# An antibody Fv against a Xanthomonadaceae copper chaperone

The surface in question is a short stretch of helix, the loop that follows it, and a neighbouring patch built around a tryptophan. It belongs to a copper chaperone from Xanthomonadaceae, possibly one domain of the full protein, and our binder covers it with both the heavy and light variable domains of an antibody.

Here is the target: MRFLIRTGPAAPDVAALERALQAHDPAALVDLQPGGDAVRLSTWLSEGEIALAMKEAGYPALSSRLERLPSECCGGCGG

And here is the starting Fv: VH: EVQLVESGGGLVQPGGSLRLSCAASGFTISDFIMSWVRQAPGKGLEWVSVIRAGGITYYADSVKGRFTISRHNSKNTLYLQMNSLRAEDTAVYYCARFRAPDMVWGQGTTVTVSS VL: DIVMTQSPSFLSASVGDRVTITCRASQGIDKKLAWYQQKPGKAPKLLIYAASRLASGVPSRFSGSGSGTEFTLTISSLQPEDFATYYCQQFGTPSSFTFGQGTKLEIK

This is the structural model for those sequences.
Amino acid sequence: MRFLIRTGPAAPDVAALERALQAHDPAALVDLQPGGDAVRLSTWLSEGEIALAMKEAGYPALSSRLERLPSECCGGCGG
Amino acid sequence: EVQLVESGGGLVQPGGSLRLSCAASGFTISDFIMSWVRQAPGKGLEWVSVIRAGGITYYADSVKGRFTISRHNSKNTLYLQMNSLRAEDTAVYYCARFRAPDMVWGQGTTVTVSS
Amino acid sequence: DIVMTQSPSFLSASVGDRVTITCRASQGIDKKLAWYQQKPGKAPKLLIYAASRLASGVPSRFSGSGSGTEFTLTISSLQPEDFATYYCQQFGTPSSFTFGQGTKLEIK
């Protein structure tokens, strides 16, 4: 599953967030979207588990901005 | 210092039962995903079971219904209850904390299932 | 379960050689793959996580690449201590964390 968090100019510590998720999903990945205004997550954790990990990393407010992305989209996927 | 120490291995007859223990130090096991992995003599690694921080468990098909992973949080100890043991369960059993980039493994405990 | 197939099963090489080991997943796992080194009588040691990220304390001669279903581990200049068995492990689903069958790397 993939998720997006729109952070605006106050980007979180991506490495700290990734390490917090990896305690629960050993292959969780976090990166900063090009442009620097959002963070992308790749994990099989539930939204509740992600929210808990964000709180543990010191970012409890980001859990309300969590958006689940489609797992795959071809060129003709409906908007 | 983070450490995992397995114990409880031994010789057991087919159909018997055995409980493995894994004592953890330097971290709290209920905060992490914990797993058992085994290796039969001369063979490769085989994932056996996992318990997630929230307590949800999963098993390899080869052990499902016979093995139970559990933990005792106040003792900081992971367990593997093995029932209805078979010759093919003979292996070294490792306890592991699966957290990249700093995964931790125990040294293993040997289970031999033989008549 | 996701089946992981390693190639080759055995590899004979000399110190200083460049070696490549391949792991193929039966379905897409994104970059959710780890590589391990195991020496006889020892627990496995993590080398690579997330397909391409080097684990702590692992020499830079080790590298990983791949995504989806095909992954490689490369040792750029083989050292005497690199003779071991290598395994890949997938973390593509929460319900199963299967390993490849292993690749034994021997001195030529």

Every structure and every effect on binding here comes from computation, with no experiment behind it. Binder residues carry H: or L: for the heavy or light chain, and target residues have no prefix. Numbering runs sequentially along each chain and follows no antibody scheme. Each round makes one or more swaps in the parent, meaning the best design so far, and is judged against it.

At the outset, CDR-H1 and CDR-H3 lie against the helix around Arg19 and Ala23. Both chains meet Pro26 in the loop and Trp44 beyond it. Around the rim, H:Arg52 forms a salt bridge with Glu49, and L:Arg53 forms one with Glu18.

## Trp44 and its surroundings

We begin with L:F97V, and the predicted binding call is a large loss. In the parent, L:Phe97 of CDR-L3 rests against Trp44. With valine there, the complex can't be modelled reliably, so we have no new contacts to inspect. A short, branched side chain may fail to fill the space that the ring occupies beside the tryptophan.

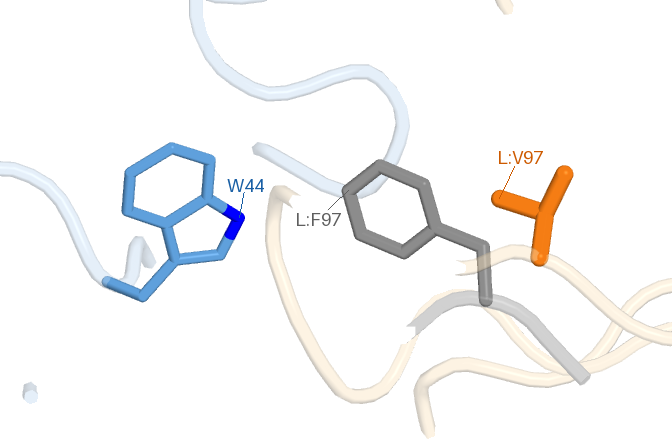
L:F97V near Trp44, with the old side chain in gray, the new one in orange and target residues in blue, as in all the close-ups. Each close-up shows one of several predicted models, with close polar atoms joined by dashes; the text follows the consensus of the predictions, so the two can differ.

The effect of H:D31N/R52Y/R99K on modelled binding is a steep reduction. H:Asp31 only grazes Ala23 and His24, but the arginines have real jobs. H:Arg52 lies against Trp44 while pairing with Glu49, and H:Arg99 hydrogen-bonds to the backbone of Arg19. Tyrosine can't form that salt bridge, and lysine offers a different bonding geometry. No dependable pose emerges, and this round can't apportion the blame.

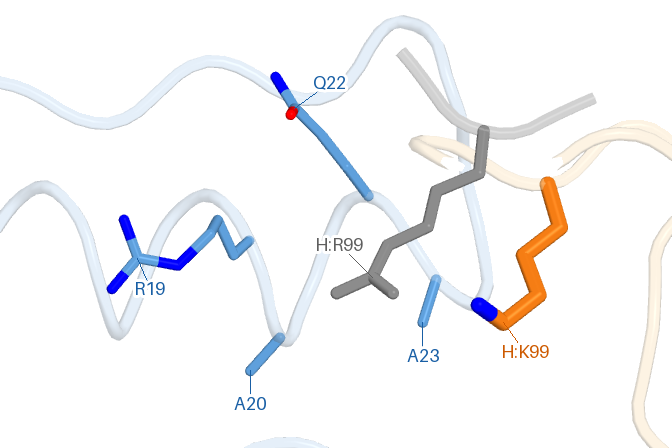
H:R99K with the target's Arg19, Ala20, Gln22 and Ala23.

The verdict on H:R52K/A100F/L:F91Y is greatly reduced predicted binding. Again the model can't settle on a placement. Lysine keeps the charge of H:Arg52 but gives up the flat guanidinium group, which is well suited to lying on a tryptophan. Phenylalanine adds bulk where H:Ala100 just brushes Gln22 and Pro26, and tyrosine adds a hydroxyl to L:Phe91, which sits against Pro26. Any of these could matter. Our parent is still the starting design.

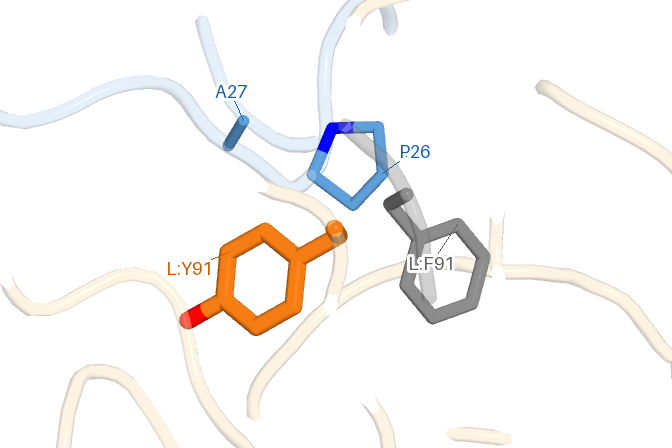
L:F91Y beside Pro26 and Ala27.

## The loop around Pro26

With H:A100H, predicted binding improves. Where alanine in CDR-H3 hardly reaches the target, histidine settles against Pro26 and Ala27, and its backbone hydrogen-bonds to the backbone of Pro26. Elsewhere, H:Ile33 picks up Trp44 and L:Lys32 draws closer to Ser42, while H:Arg99 lets go of Ala23. I infer that the ring fills unused space and helps seat CDR-H3 on the target loop. This becomes the parent.

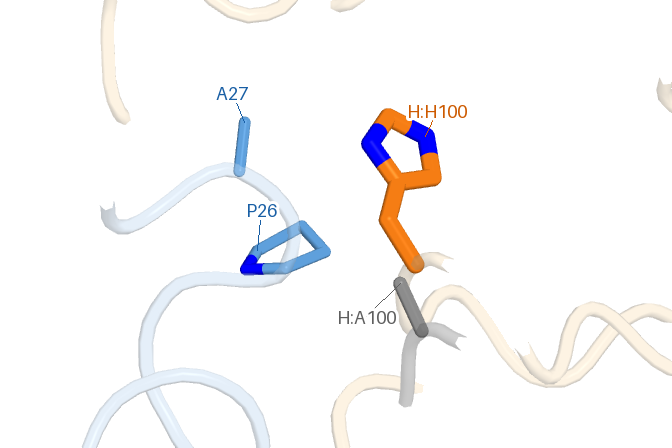
H:A100H next to Pro26 and Ala27.

If I had to sum up the prediction for H:I33T/L:K32N/P94G in a word, it'd be worse. H:Ile33 touches His24, Pro26 and Trp44, whereas threonine merely skims Glu49. Asparagine in place of L:Lys32 keeps its hold on Ala27, but turns a salt bridge with Asp25 into a hydrogen bond and loses Ser42. Glycine gives up most of L:Pro94's contact with Trp44.

The whole pose shifts. H:Arg52 gains a bond to the Trp44 backbone, but the bonds from H:His100 to Pro26 and from L:Asp30 to Ser42 disappear. Shrinking these side chains together probably leaves too little to hold the loop in place.

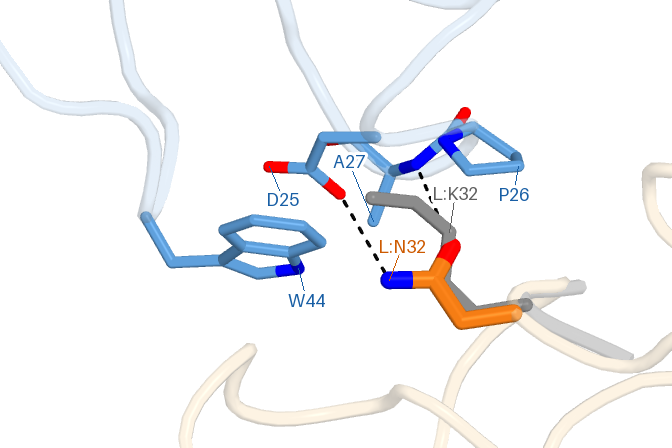
L:K32N with Asp25, Pro26, Ala27 and Trp44, the old binder laid onto the new pose.

Next comes L:F91Y on its own, and the computed call is a large loss. L:Phe91 covers Pro26 and Ala27, while its backbone bonds to Trp44. The tyrosine version has no trustworthy pose. The only chemical difference is a hydroxyl, which suggests a snug, nonpolar site with no room or partner for it. This swap may also have been enough to sink the earlier combination that contained it.

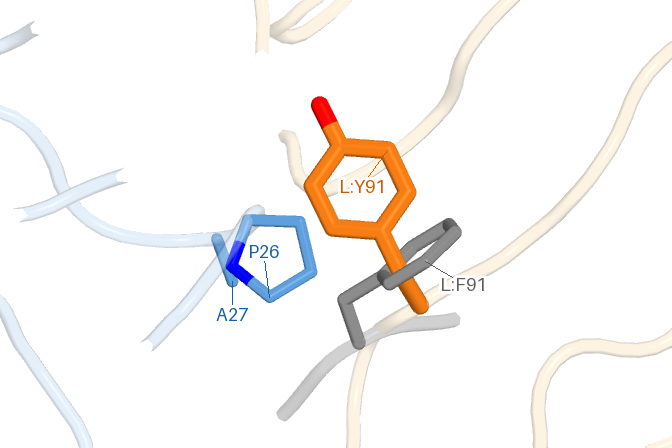
L:F91Y shown against Pro26 and Ala27.

## The helix face and the light-chain rim

The predicted effect of H:P101R is an improvement. The proline in CDR-H3 makes no lasting contact. Arginine stretches along the helix, touching Ala15, Glu18, Arg19 and Gln22, with a salt bridge to Glu18 and a hydrogen bond from its backbone to Gln22.

There are costs: the new charge sits near Arg19, and H:Ile33 loses His24 and Trp44. However, H:Arg99 no longer crowds the charge of Arg19. The long side chain and its acidic partner seem to tip the balance, and we carry the swap forward.

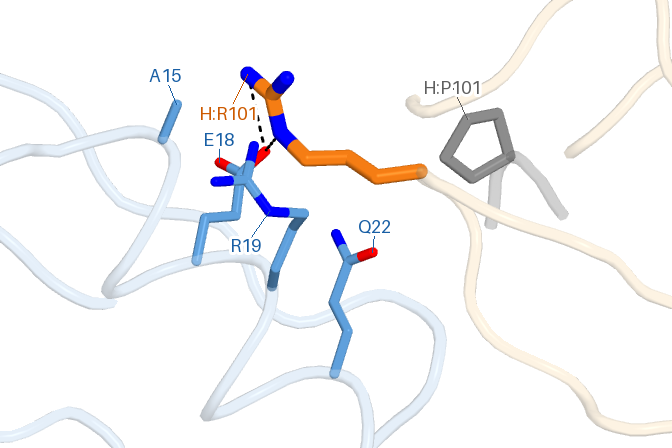
H:P101R alongside Ala15, Glu18, Arg19 and Gln22.

The verdict on L:K32R is essentially unchanged binding in the model. In this parent, the CDR-L1 lysine touches Ala27, Leu29 and Ser42 and bonds to the Ser42 backbone. Arginine keeps Ala27 but trades the rest for Trp44 and a salt bridge with Asp25. Meanwhile L:Ala50 gains Leu29, and L:Asp30 loses its bond to Ser42. It looks like an even exchange, and the lysine stays.

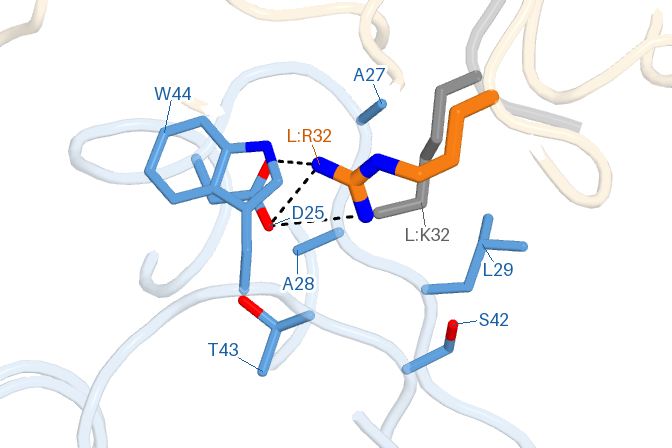
L:K32R among Asp25, Ala27, Ala28, Leu29, Ser42, Thr43 and Trp44.

With H:R99E, computed binding weakens sharply. You might expect an acid to do well near Arg19. But H:Arg99 donates a hydrogen bond to that residue's backbone, which a glutamate side chain can't do, and it also lies against Arg19 and Gln22. Glutamate only brushes Gln22 and Pro26.

The disruption spreads: H:Ile33 loses its backbone bond to Ala23, H:His100 loses one it now makes to Gln22, and H:Arg101 slips off Arg19. New bonds from L:Lys32 to Asp25 and Ala27 apparently can't compensate.

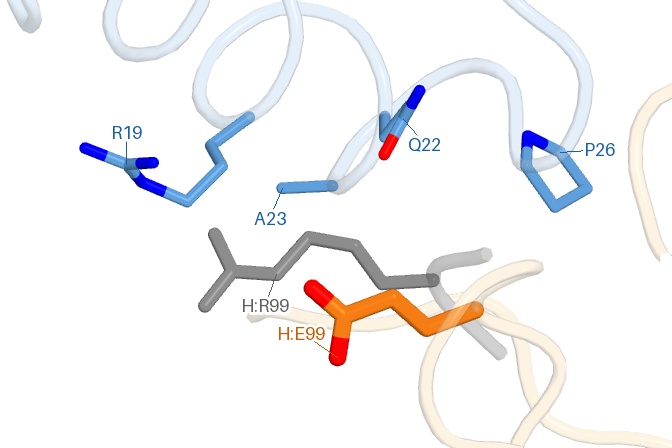
H:R99E with Arg19, Gln22, Ala23 and Pro26.

In a word, the prediction for H:F98Y is worse, and by a wide margin. Both rings contact Pro26, so that contact doesn't explain it. The losses are next door in CDR-H3: H:Arg99's bond to Arg19, H:His100's bond to Gln22, and H:Arg101's contact with Ala15. H:Ile33 regains His24 and L:Lys32 bonds to Ala27, to little avail. My reading is that accommodating the hydroxyl nudges CDR-H3 out of register with the helix.

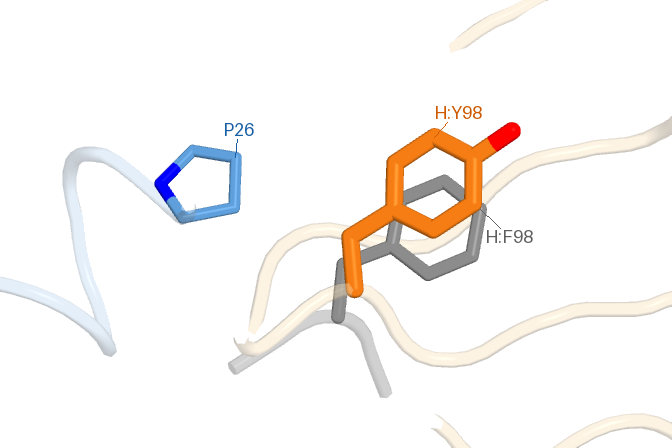
H:F98Y beside Pro26.

For L:D30G/R53K/F91E, the modelled binding call is a large loss. Glycine removes L:Asp30's salt bridge with Arg2 and its bond to Ser42. Lysine alters the group that L:Arg53 offers to Glu18, and glutamate puts a charge where L:Phe91 covers Pro26 and Ala27. No convincing complex results. Given the tyrosine result, I suspect the glutamate, though these swaps aren't separated.

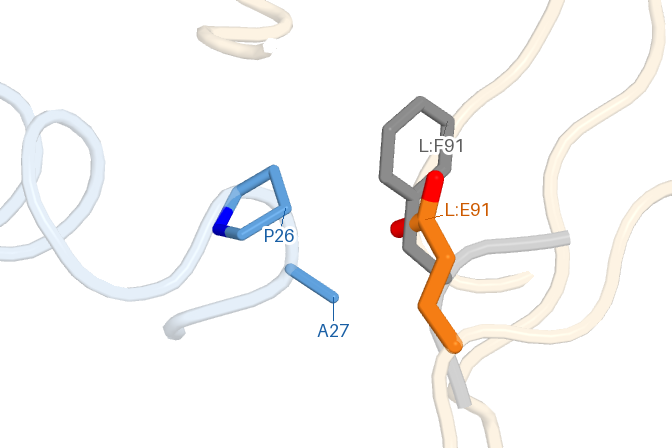
L:F91E next to Pro26 and Ala27.

## The heavy-chain loops, from the helix to Glu49

The effect of H:I33L on predicted binding is an improvement. Leucine in CDR-H1 keeps isoleucine's backbone bond to Ala23 and its contact with Pro26, and it also reaches Trp44. The two side chains are the same size, but leucine branches farther from the backbone, which may help it span the proline and the tryptophan. H:Arg99 gives up some contact with Arg19 while keeping its hydrogen bond. This is our new parent.

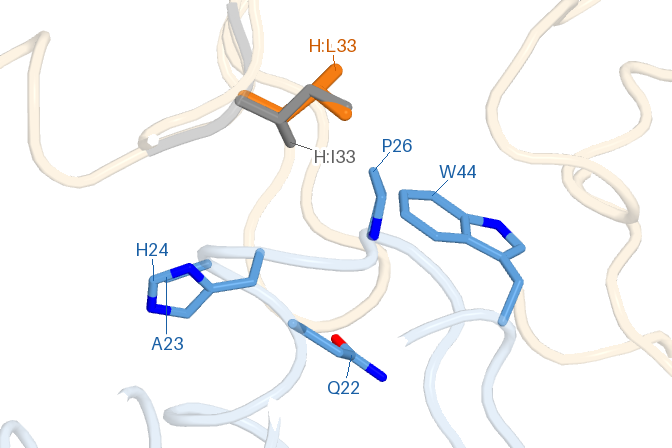
H:I33L among Gln22, Ala23, His24, Pro26 and Trp44.

The verdict on H:R99K, now by itself, is much reduced computed binding. Lysine keeps the positive charge and still touches Gln22, but the bond to the Arg19 backbone is gone. H:His100 loses its bond to Gln22, and H:Arg101 loses its close fit with Ala15 and Glu18. Since both lysine and glutamate fare badly, I infer that arginine's reach and bonding geometry brace CDR-H3 in a way that charge alone can't.

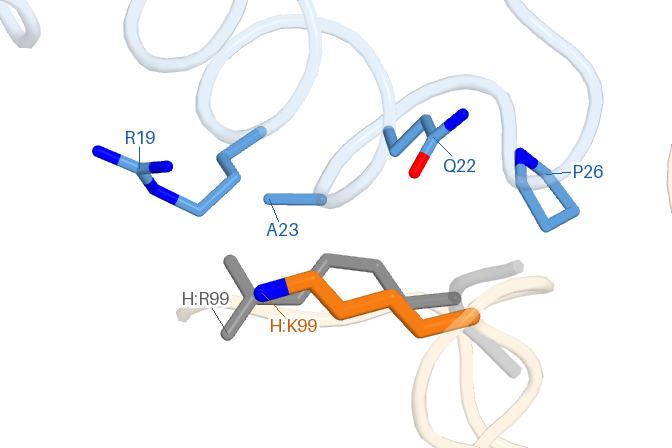
H:R99K near Arg19, Gln22, Ala23 and Pro26.

With H:G54N, predicted binding holds about steady. The glycine in CDR-H2 has no persistent contact, and asparagine adds a hydrogen bond to Glu49. A bond at the rim may earn little because water can satisfy the same groups. The parent keeps its glycine.

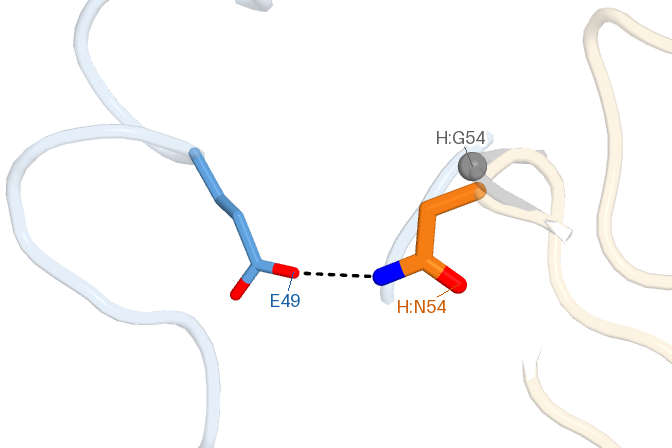
H:G54N beside Glu49.

Summed up in a word, the prediction for H:G54N/F98L/L:G92I is better. Asparagine again bonds to Glu49. Leucine takes over H:Phe98's contact with Pro26, and the light-chain isoleucine, like the glycine before it, only grazes Trp44. Around them, H:Arg99 regains its fit against Arg19, and L:Lys32 adds bonds to the Ala27 backbone and to Ser42. L:Asp30 loses Ser42, and L:Phe97 loses Trp44.

Since H:G54N alone is neutral, the gain presumably needs at least one of the other swaps, perhaps through a subtle reseating of the loops. We can't say which, and the whole set is kept.

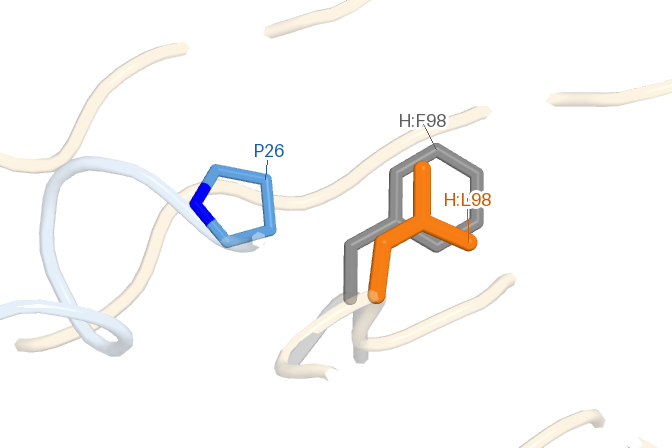
H:F98L next to Pro26.

## What this surface wants

That round gives the best design overall, carrying H:I33L/G54N/F98L/A100H/P101R/L:G92I. It is predicted to bind far better than the start, with a confidently modelled interface.

Its sequence is: VH: EVQLVESGGGLVQPGGSLRLSCAASGFTISDFLMSWVRQAPGKGLEWVSVIRANGITYYADSVKGRFTISRHNSKNTLYLQMNSLRAEDTAVYYCARLRHRDMVWGQGTTVTVSS VL: DIVMTQSPSFLSASVGDRVTITCRASQGIDKKLAWYQQKPGKAPKLLIYAASRLASGVPSRFSGSGSGTEFTLTISSLQPEDFATYYCQQFITPSSFTFGQGTKLEIK

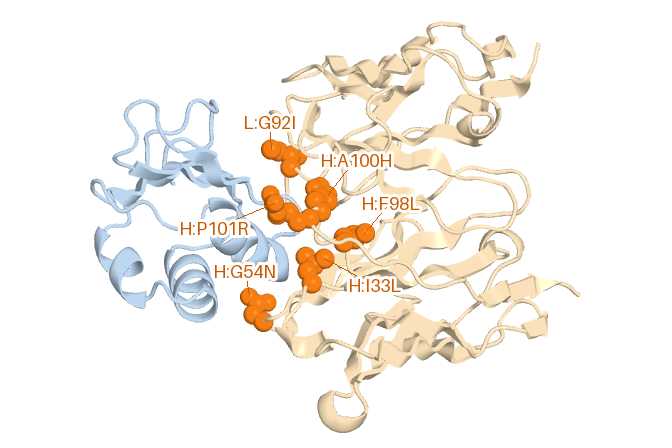
The whole final complex, with the target in pale blue, the binder in pale orange and side chains that differ from the start as orange spheres.

At the centre, the predictions favor close, largely nonpolar cover for Pro26, Ala27 and Trp44. That means phenylalanine at L:91, leucine at H:33, histidine at H:100, and phenylalanine or, in the winning combination, leucine at H:98. H:Arg52 and L:Pro94 also lie against Trp44, though neither is tested alone.

Along the helix, they favor arginine at H:99 for the Arg19 backbone and arginine at H:101 to lie along the surface and pair with Glu18. The rim looks more forgiving where single swaps probe it: L:32 accepts lysine or arginine, and H:54 accepts glycine or asparagine.

The predictions argue against tyrosine at L:91 or H:98, against lysine or glutamate at H:99, and against trimming several central side chains together. They also disfavor valine at L:97, even though the phenylalanine's contact with Trp44 fades in the final design. Near Pro26 and the helix, check even a conservative swap for what it does to its neighbours' contacts.